# Reading a minibinder's interface with a ketopantoate reductase family protein

The starting design is a 64-residue minibinder that lays its second and third helices against a mostly helical patch on a ketopantoate reductase family protein from Sporosarcina.

Target sequence: MLRKVLINCMINPLTAILQLRNGELLERKHAKILFDELFLEISNAFPEMQESLPKDAIEEVCRKTALNQSSMLKDRLNGNSMEIETIVTAVIKMAEKKGTPLPILKTLEKILFVLDGDDCS

Starting binder: SDEIEDLFNRLFEAISGFGENPQADKIVRIFARELEESEDGEDAERLKRLARILADFFYEIKRQ

Predicted complex (target, then binder):
């Protein structure tokens, strides 16, 4: 379901890179700025989701799960492969098929692959 | 430019945590390559802002 994939794509990459629990994305000044920038990019690429998935809905998921580590962060901390392709690459590919690039998310994807690859060496 | 080089040096220091860090080097190289390829002024400014936000975040964490 696209809604769940986009929610995961907003939370998992950022928490894994910044090593934050879900609620901390909203509490840390620079994490919140990055969260807002990424949301604008994704929201513009998926206008069909704008009514059903406003920023506040994703923020509410962060608040309800505030003390949780995301699955991607857990994988990183445990030295396991992160599910970058199913969570991040899939969203990038969907947006590219529509002709709407996601430059911020694509950069985050590359960072995640560096973090994932170095853990396997 | 000097401004871009200063930004990338700051980002490297923020991520590396002192001493050698191959992940920090690779991450900075991602930004350098993306900036070189983006040639669009608006895309370039967004990439620089992203790098600055990441550097600011990691410096904030080190002070805590």
């Amino acid at each position: 379901m696209l809604r769940k994939v986009l929610i995961n794509c907003m939370i998992n990459p950022l928490t894994a890179i910044l090593q934050l629990r879900n609620g901390e994305l909203l509490e840390r000044k620079h994490a919140k700025i990055l969260f807002d920038e990424l949301f604008l990019e994704i929201s513009n690429a998926f206008p069909e989701m704008q009514e059903s998935l406003p920023k506040d809905a994703i923020e509410e998921v962060c608040r309800k799960t505030a003390l949780n580590q995301s699955s991607m962060l857990k994988d990183r901390l445990n030295g396991n492969s992160m599910e970058i392709e199913t969570i991040v690459t899939a969203v990038i590919k969907m947006a590219e098929k529509k002709g709407t690039p996601l430059p911020i998310l694509k950069t985050l994807e590359k960072i995640l692959f560096v973090l994932d690859g170095d853990d396997c060496s | 430019s000097d401004e871009i080089e200063d930004l990338f040096n700051r980002l490297f220091e923020a991520i590396s945590g002192f001493g050698e860090n191959p992940q920090a080097d690779k991450i900075v190289r991602i930004f350098a390559r993306e900036l070189e390829e983006s040639e669009d002024g608006e895309d370039a400014e967004r990439l620089k802002r992203l790098a600055r936000i990441l550097a600011d975040f990691f410096y904030e964490i080190k002070r805590q």

Binder helix 2 runs along the target's T107, K110, I111 and V114, with salt bridges to K110 and D118. Helix 3 covers the target's L18, L20, H30, I33 and L34 and pairs with its E37. All structures and binding outcomes here are computed, not measured. Substitutions always refer to the binder, and each mutant is compared with the parent sequence, meaning the best design so far.

## 1. Q23E

Q23E is probably a worse binder. The glutamine in helix 2 rests against the target's V114, L115 and D118, while glutamate keeps only V114. A negative charge may be unwelcome so near D118.

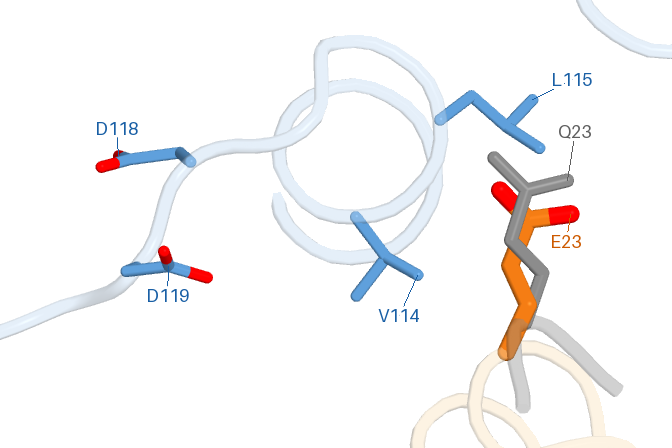
Q23E near the target's V114, L115 and D118, with the old side chain gray, the new one orange and target residues blue. Only one of the repeated predictions is pictured each time, with dashes for its possible hydrogen bonds; some don't hold up in repeat predictions, and the text doesn't count them.

## 2. E34W

This mutant is predicted to be strongly affinity-reducing. Binder E34 lies against the target's K110 and forms a salt bridge with it. Tryptophan removes the charge and adds considerable bulk, either of which could matter, and no reliable bound structure emerges.

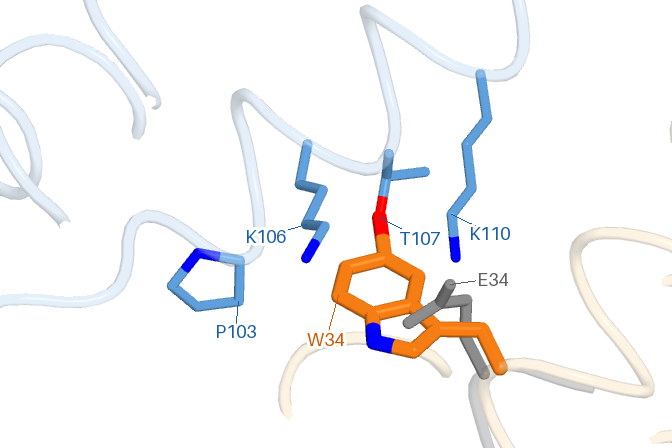
E34W beside the target's T107 and K110.

## 3. F31M, D56S, F58I, Q64L

This variant is expected to lose much of its affinity. In the parent sequence, F31 meets the target's T107 and I111, D56 its H30 and F58 its L18, while Q64 grazes R28. Two aromatic rings disappear at once, but without a dependable pose the blame cannot be assigned.

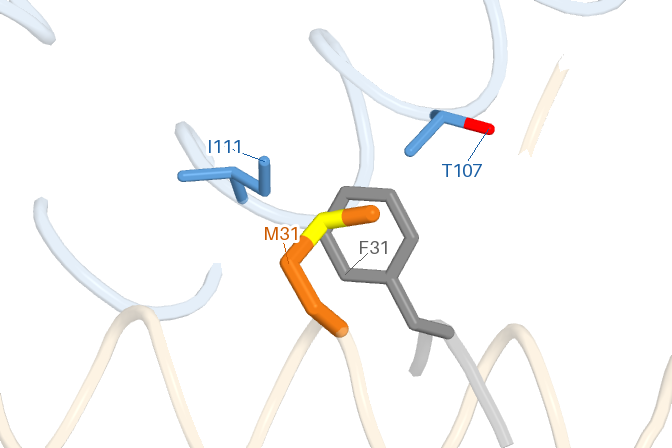
F31M with the target's T107 and I111.

## 4. F31L, E34I, L54R, I61F

With these applied, modelled binding is greatly reduced. The F31 ring and the E34 salt bridge both go, and the mutant finds no convincing placement. L54 only brushes the target's L18, L34 and I111, but arginine there would bring charge into greasy surroundings. I61 has just a faint contact with target R28.

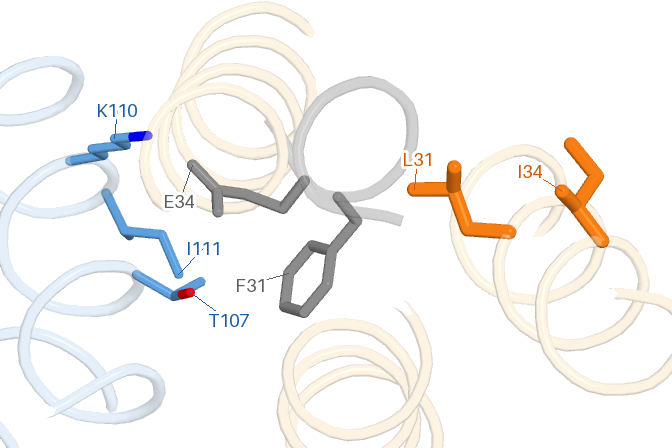
E34I and F31L, overlaid on the earlier pose, near the target's T107, K110 and I111.

## 5. D56N

D56N is probably a better binder. Both side chains lie against the target's H30, so the local change is essentially a lost negative charge. Over on helix 2, Q23 gains hydrogen bonds to the backbone of target V114 and L115, and E34 gains one to T107. The binder may be seating better overall, though the contacts do not show why. D56N joins the parent sequence.

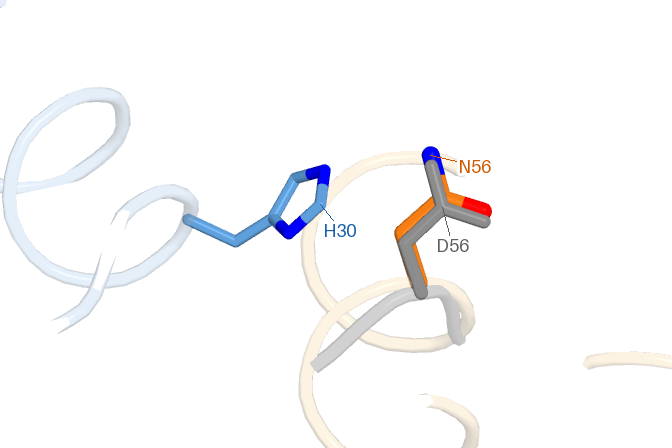
D56N against the target's H30.

## 6. R46I, N56Y, F58V, E60K

This set is predicted to be sharply affinity-reducing. It alters R46 on the target's P103 and I104, F58 on its L18, and two neighbours of its H30: N56 and the hydrogen-bonding E60. No trustworthy pose remains to tell the four effects apart.

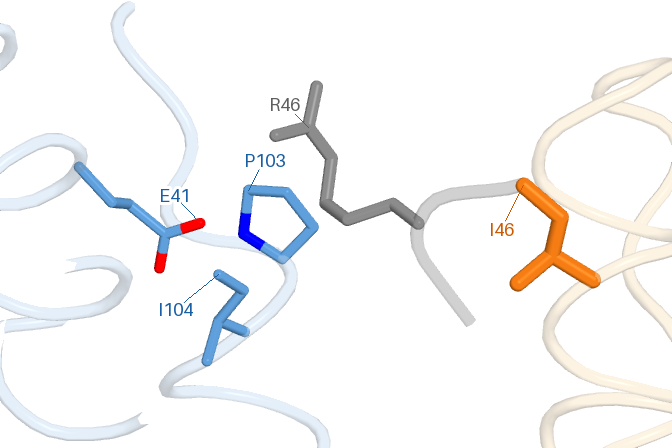
R46I, overlaid on the earlier pose, near the target's P103 and I104.

## 7. Q23E

On the D56N background, the Q23E variant loses predicted affinity. Glutamate still touches the target's V114 and L115 but gives up both backbone hydrogen bonds. That makes chemical sense, since an amide can donate to backbone carbonyls and a carboxylate cannot. Binder E34 also lets go of target T107.

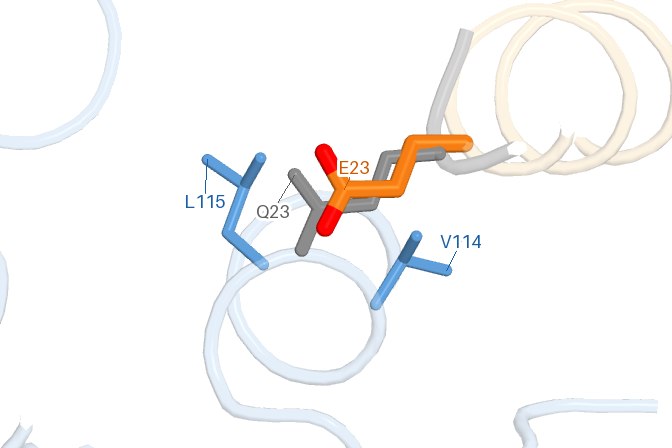
Q23E with the target's V114 and L115.

## 8. I61K

With I61K applied, binding is presumably enhanced. Isoleucine at this spot on helix 3 has no lasting contact, whereas lysine hydrogen-bonds to the backbone of target L18. Its long, flexible chain and terminal donor seem well suited to reaching a carbonyl. I61K is carried forward alongside D56N.

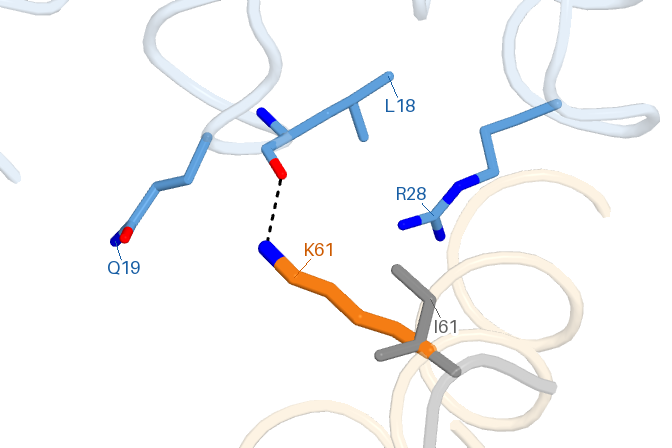
I61K near the target's L18, Q19 and R28.

## 9. F57R

F57R is probably a far worse binder. The phenylalanine nestles among the target's L18, L20, R28, H30 and A31. Arginine holds no steady contact, the pose shifts, and binder N56 leaves H30. This largely nonpolar site, bordered by an arginine, looks like a poor home for positive charge.

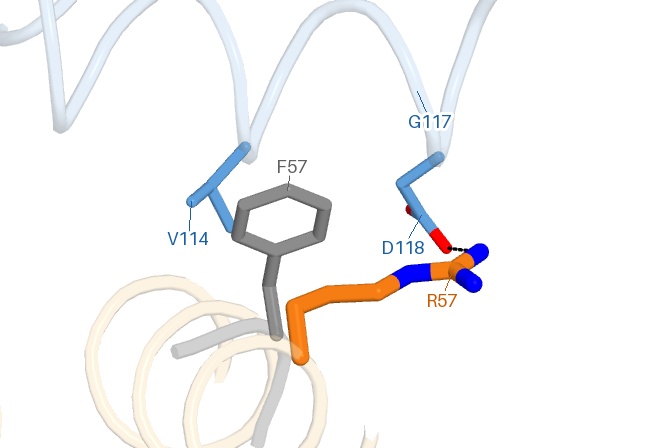
F57R, with the old binder overlaid on the new pose, and the target's V114, G117 and D118.

## 10. Q64E

This mutant classifies as affinity-neutral in the prediction. The binder's last residue trades a hydrogen bond with target R28 for a salt bridge. An exposed ion pair on a chain end often adds little, because water competes for both partners. The parent sequence keeps Q64.

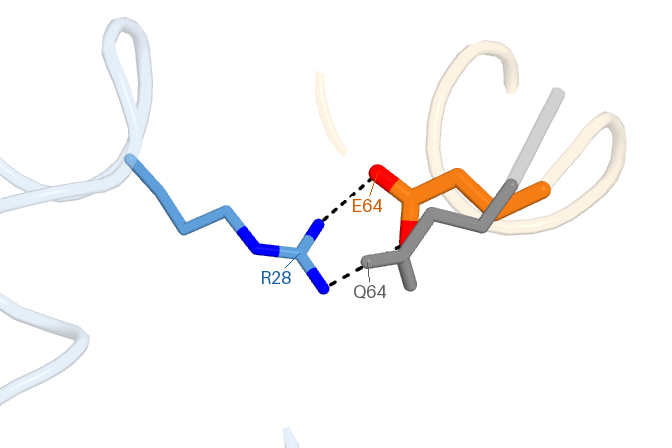
Q64E beside the target's R28.

## 11. F31V

The F31V variant suffers a large predicted loss of affinity. Phenylalanine covers the target's T107 and I111, which valine hardly reaches. The interface adjusts: binder D43 and L47 pick up target P103, I30 replaces I27 on target V114, and E34 loses its hydrogen bond to T107. In this background, the new contacts apparently cannot make up for the ring.

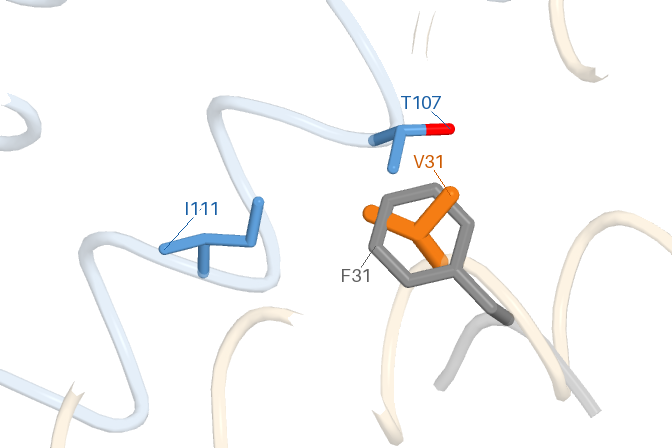
F31V facing the target's T107 and I111.

## 12. I27M, F58Y, E60N, Q64D

With these four applied, binding is expected to fall steeply. The parent's I27 sits on the target's I111 and V114, F58 on its L18, and E60 and Q64 hydrogen-bond to H30 and R28. Each swap looks modest, yet together they leave no credible complex, and the cause stays unresolved.

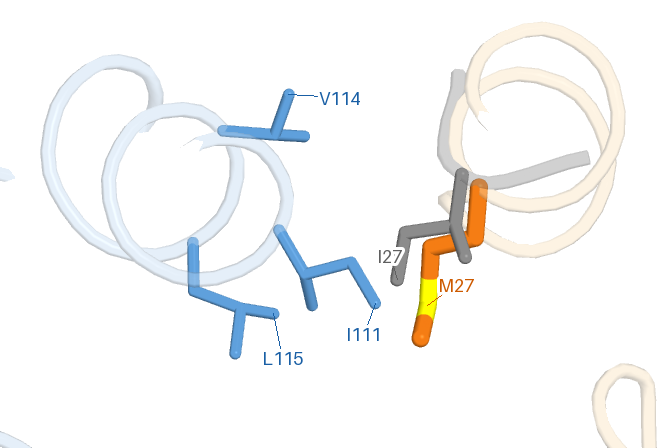
I27M near the target's I111, V114 and L115.

## 13. R46G, L50Y, N56L, Q64Y

This is probably a much worse binder. Tyrosine at 50 leaves the target's T107 for L34, E37, I104 and L108, and leucine at 56 stays on H30. Meanwhile, position 46 loses P103 and I104, and position 64 loses R28. Glycine may also weaken helix 3. Broader packing at one position is no guarantee of a better design.

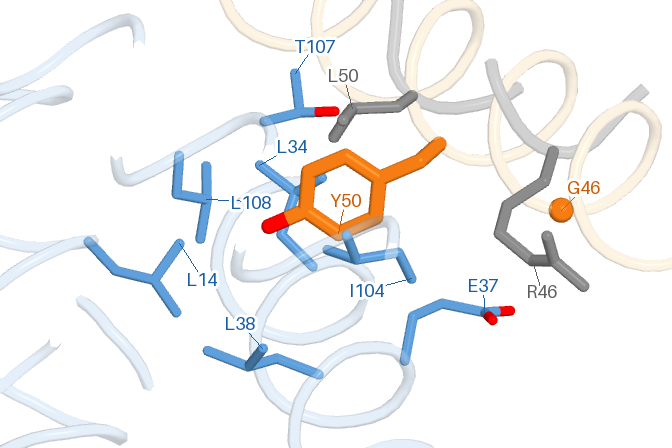
L50Y and R46G with the target's L34, E37, I104, T107 and L108.

## 14. K26R, R49K, L50E, F57Y

The predicted classification is strongly affinity-reducing. K26 on target V114 and R49, paired with target E37, both keep their charge. L50E puts an acid where leucine met target T107, and F57Y adds a hydroxyl to the closely surrounded ring. Those two are plausible suspects, but there is no reliable pose to check.

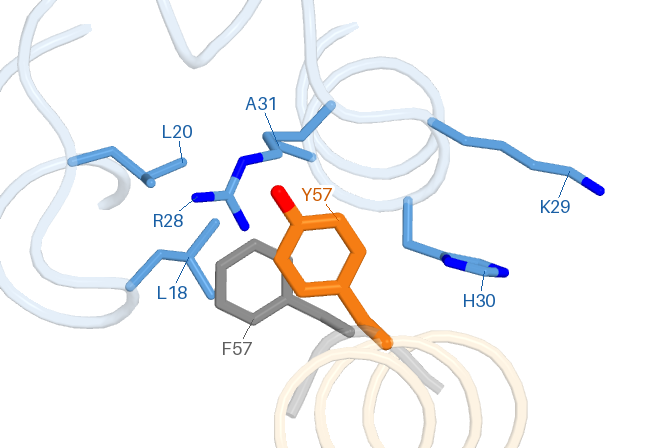
F57Y, overlaid on the earlier pose, among the target's L18, L20, R28, H30 and A31.

## 15. Q23H, I27F, N56Y, K61M

This variant loses a great deal of modelled affinity. Phenylalanine at 27 extends to target L115, and tyrosine at 56 still touches H30. However, positions 23 and 61 give up their hydrogen bonds to the backbone of target L115 and L18. Binder F58 also leaves L18, and R33 approaches the like-charged target K110. Any of these could contribute.

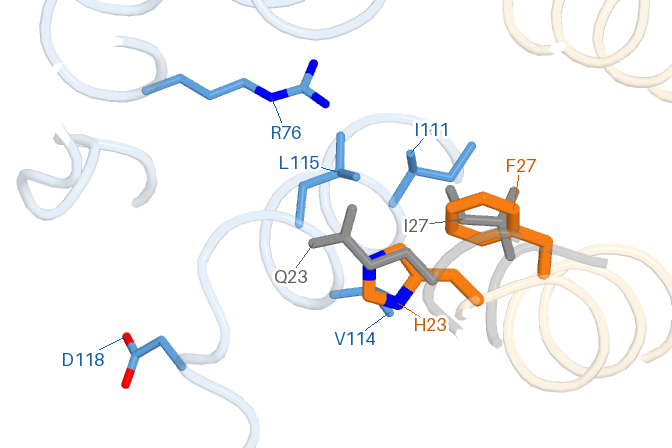
Q23H and I27F near the target's I111, V114, L115 and D118.

## 16. F57M

With F57M applied, binding is presumably much reduced. Methionine retains the target's L18, L20, R28 and H30 but misses A31, and binder E34 loses target T107. Hydrophobicity alone seems insufficient here, and the site probably wants the flat, rigid shape of phenylalanine.

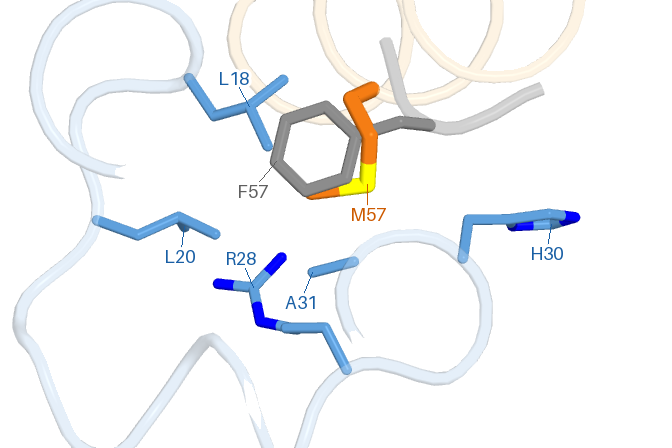
F57M among the target's L18, L20, R28, H30 and A31.

## 17. G19L, F31V, E34Q, E60D

This is probably a better binder. Leucine at loop position 19 reaches the target's L115, where glycine had no stable contact. Q34 stays against target T107 and K110 without the earlier hydrogen bond or salt bridge, and D60 keeps the hydrogen bond to H30. V31 again only skims T107 and I111, while binder D43 and L47 take over target P103 from R46.

F31V alone was predicted to be very costly, so its companions apparently compensate or change its effect. The new leucine contact is an appealing explanation, but nothing isolates it. All four substitutions enter the parent sequence.

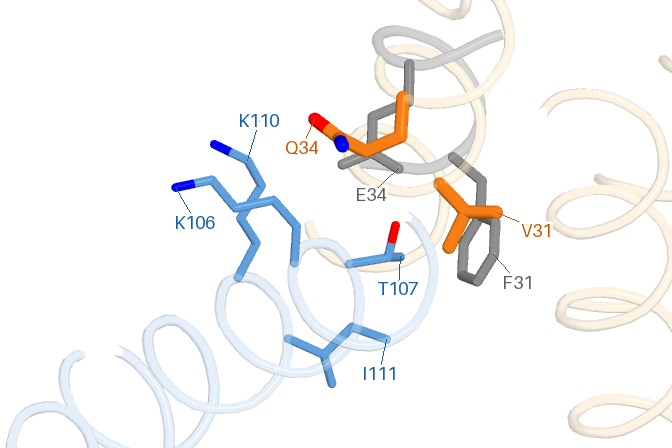
E34Q and F31V with the target's T107, K110 and I111.

## 18. I27V

I27V comes out affinity-neutral in the prediction. Valine keeps the target's I111 but loses V114, while binder I30 gains contact with both. The neighbour seems to cover for the missing carbon. The parent sequence retains I27.

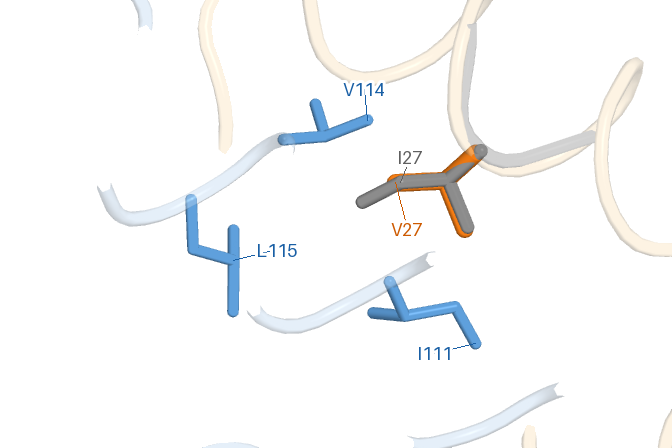
I27V near the target's I111, V114 and L115.

## What this target wants from a binder

The best design is mutant 17, carrying G19L, F31V, E34Q, D56N, E60D and I61K. It is predicted to bind far better than the start, with a confidently modelled interface.

Final binder: SDEIEDLFNRLFEAISGFLENPQADKIVRIVARQLEESEDGEDAERLKRLARILANFFYDKKRQ

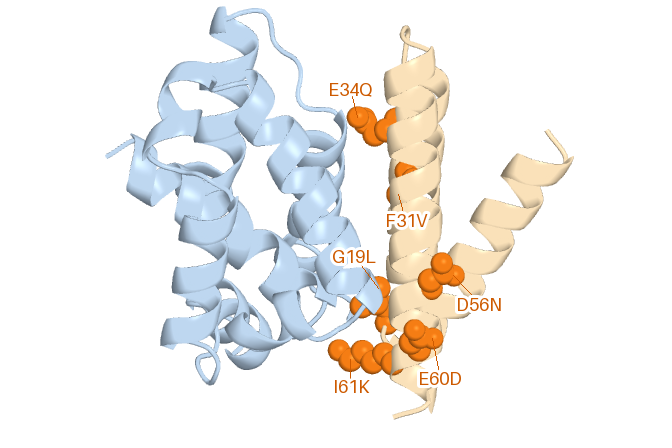
The final complex, with the target pale blue, the binder pale orange and side chains that differ from the start as orange spheres.

On helix 3, the predictions favor phenylalanine at 57, in the site formed by the target's L18, L20, R28, H30 and A31. They also favor asparagine over aspartate at 56, beside target H30, and lysine at 61 to reach the backbone of target L18. Nonpolar L50, I53 and F58, an acid at 60 and the R49 salt bridge to target E37 complete this face, although none is tested alone.

On helix 2, the favored pattern is a neutral amide at 23 and aliphatic side chains at 27 and 30, along the target's K110, I111 and V114. Valine at 31 and glutamine at 34 are supported only as a package with L19, which touches target L115, and D60.

The predictions argue against glutamate at 23, tryptophan at 34, arginine or methionine at 57, and shrinking F31 to valine by itself. An added salt bridge at the binder's C-terminus is expected to make little difference.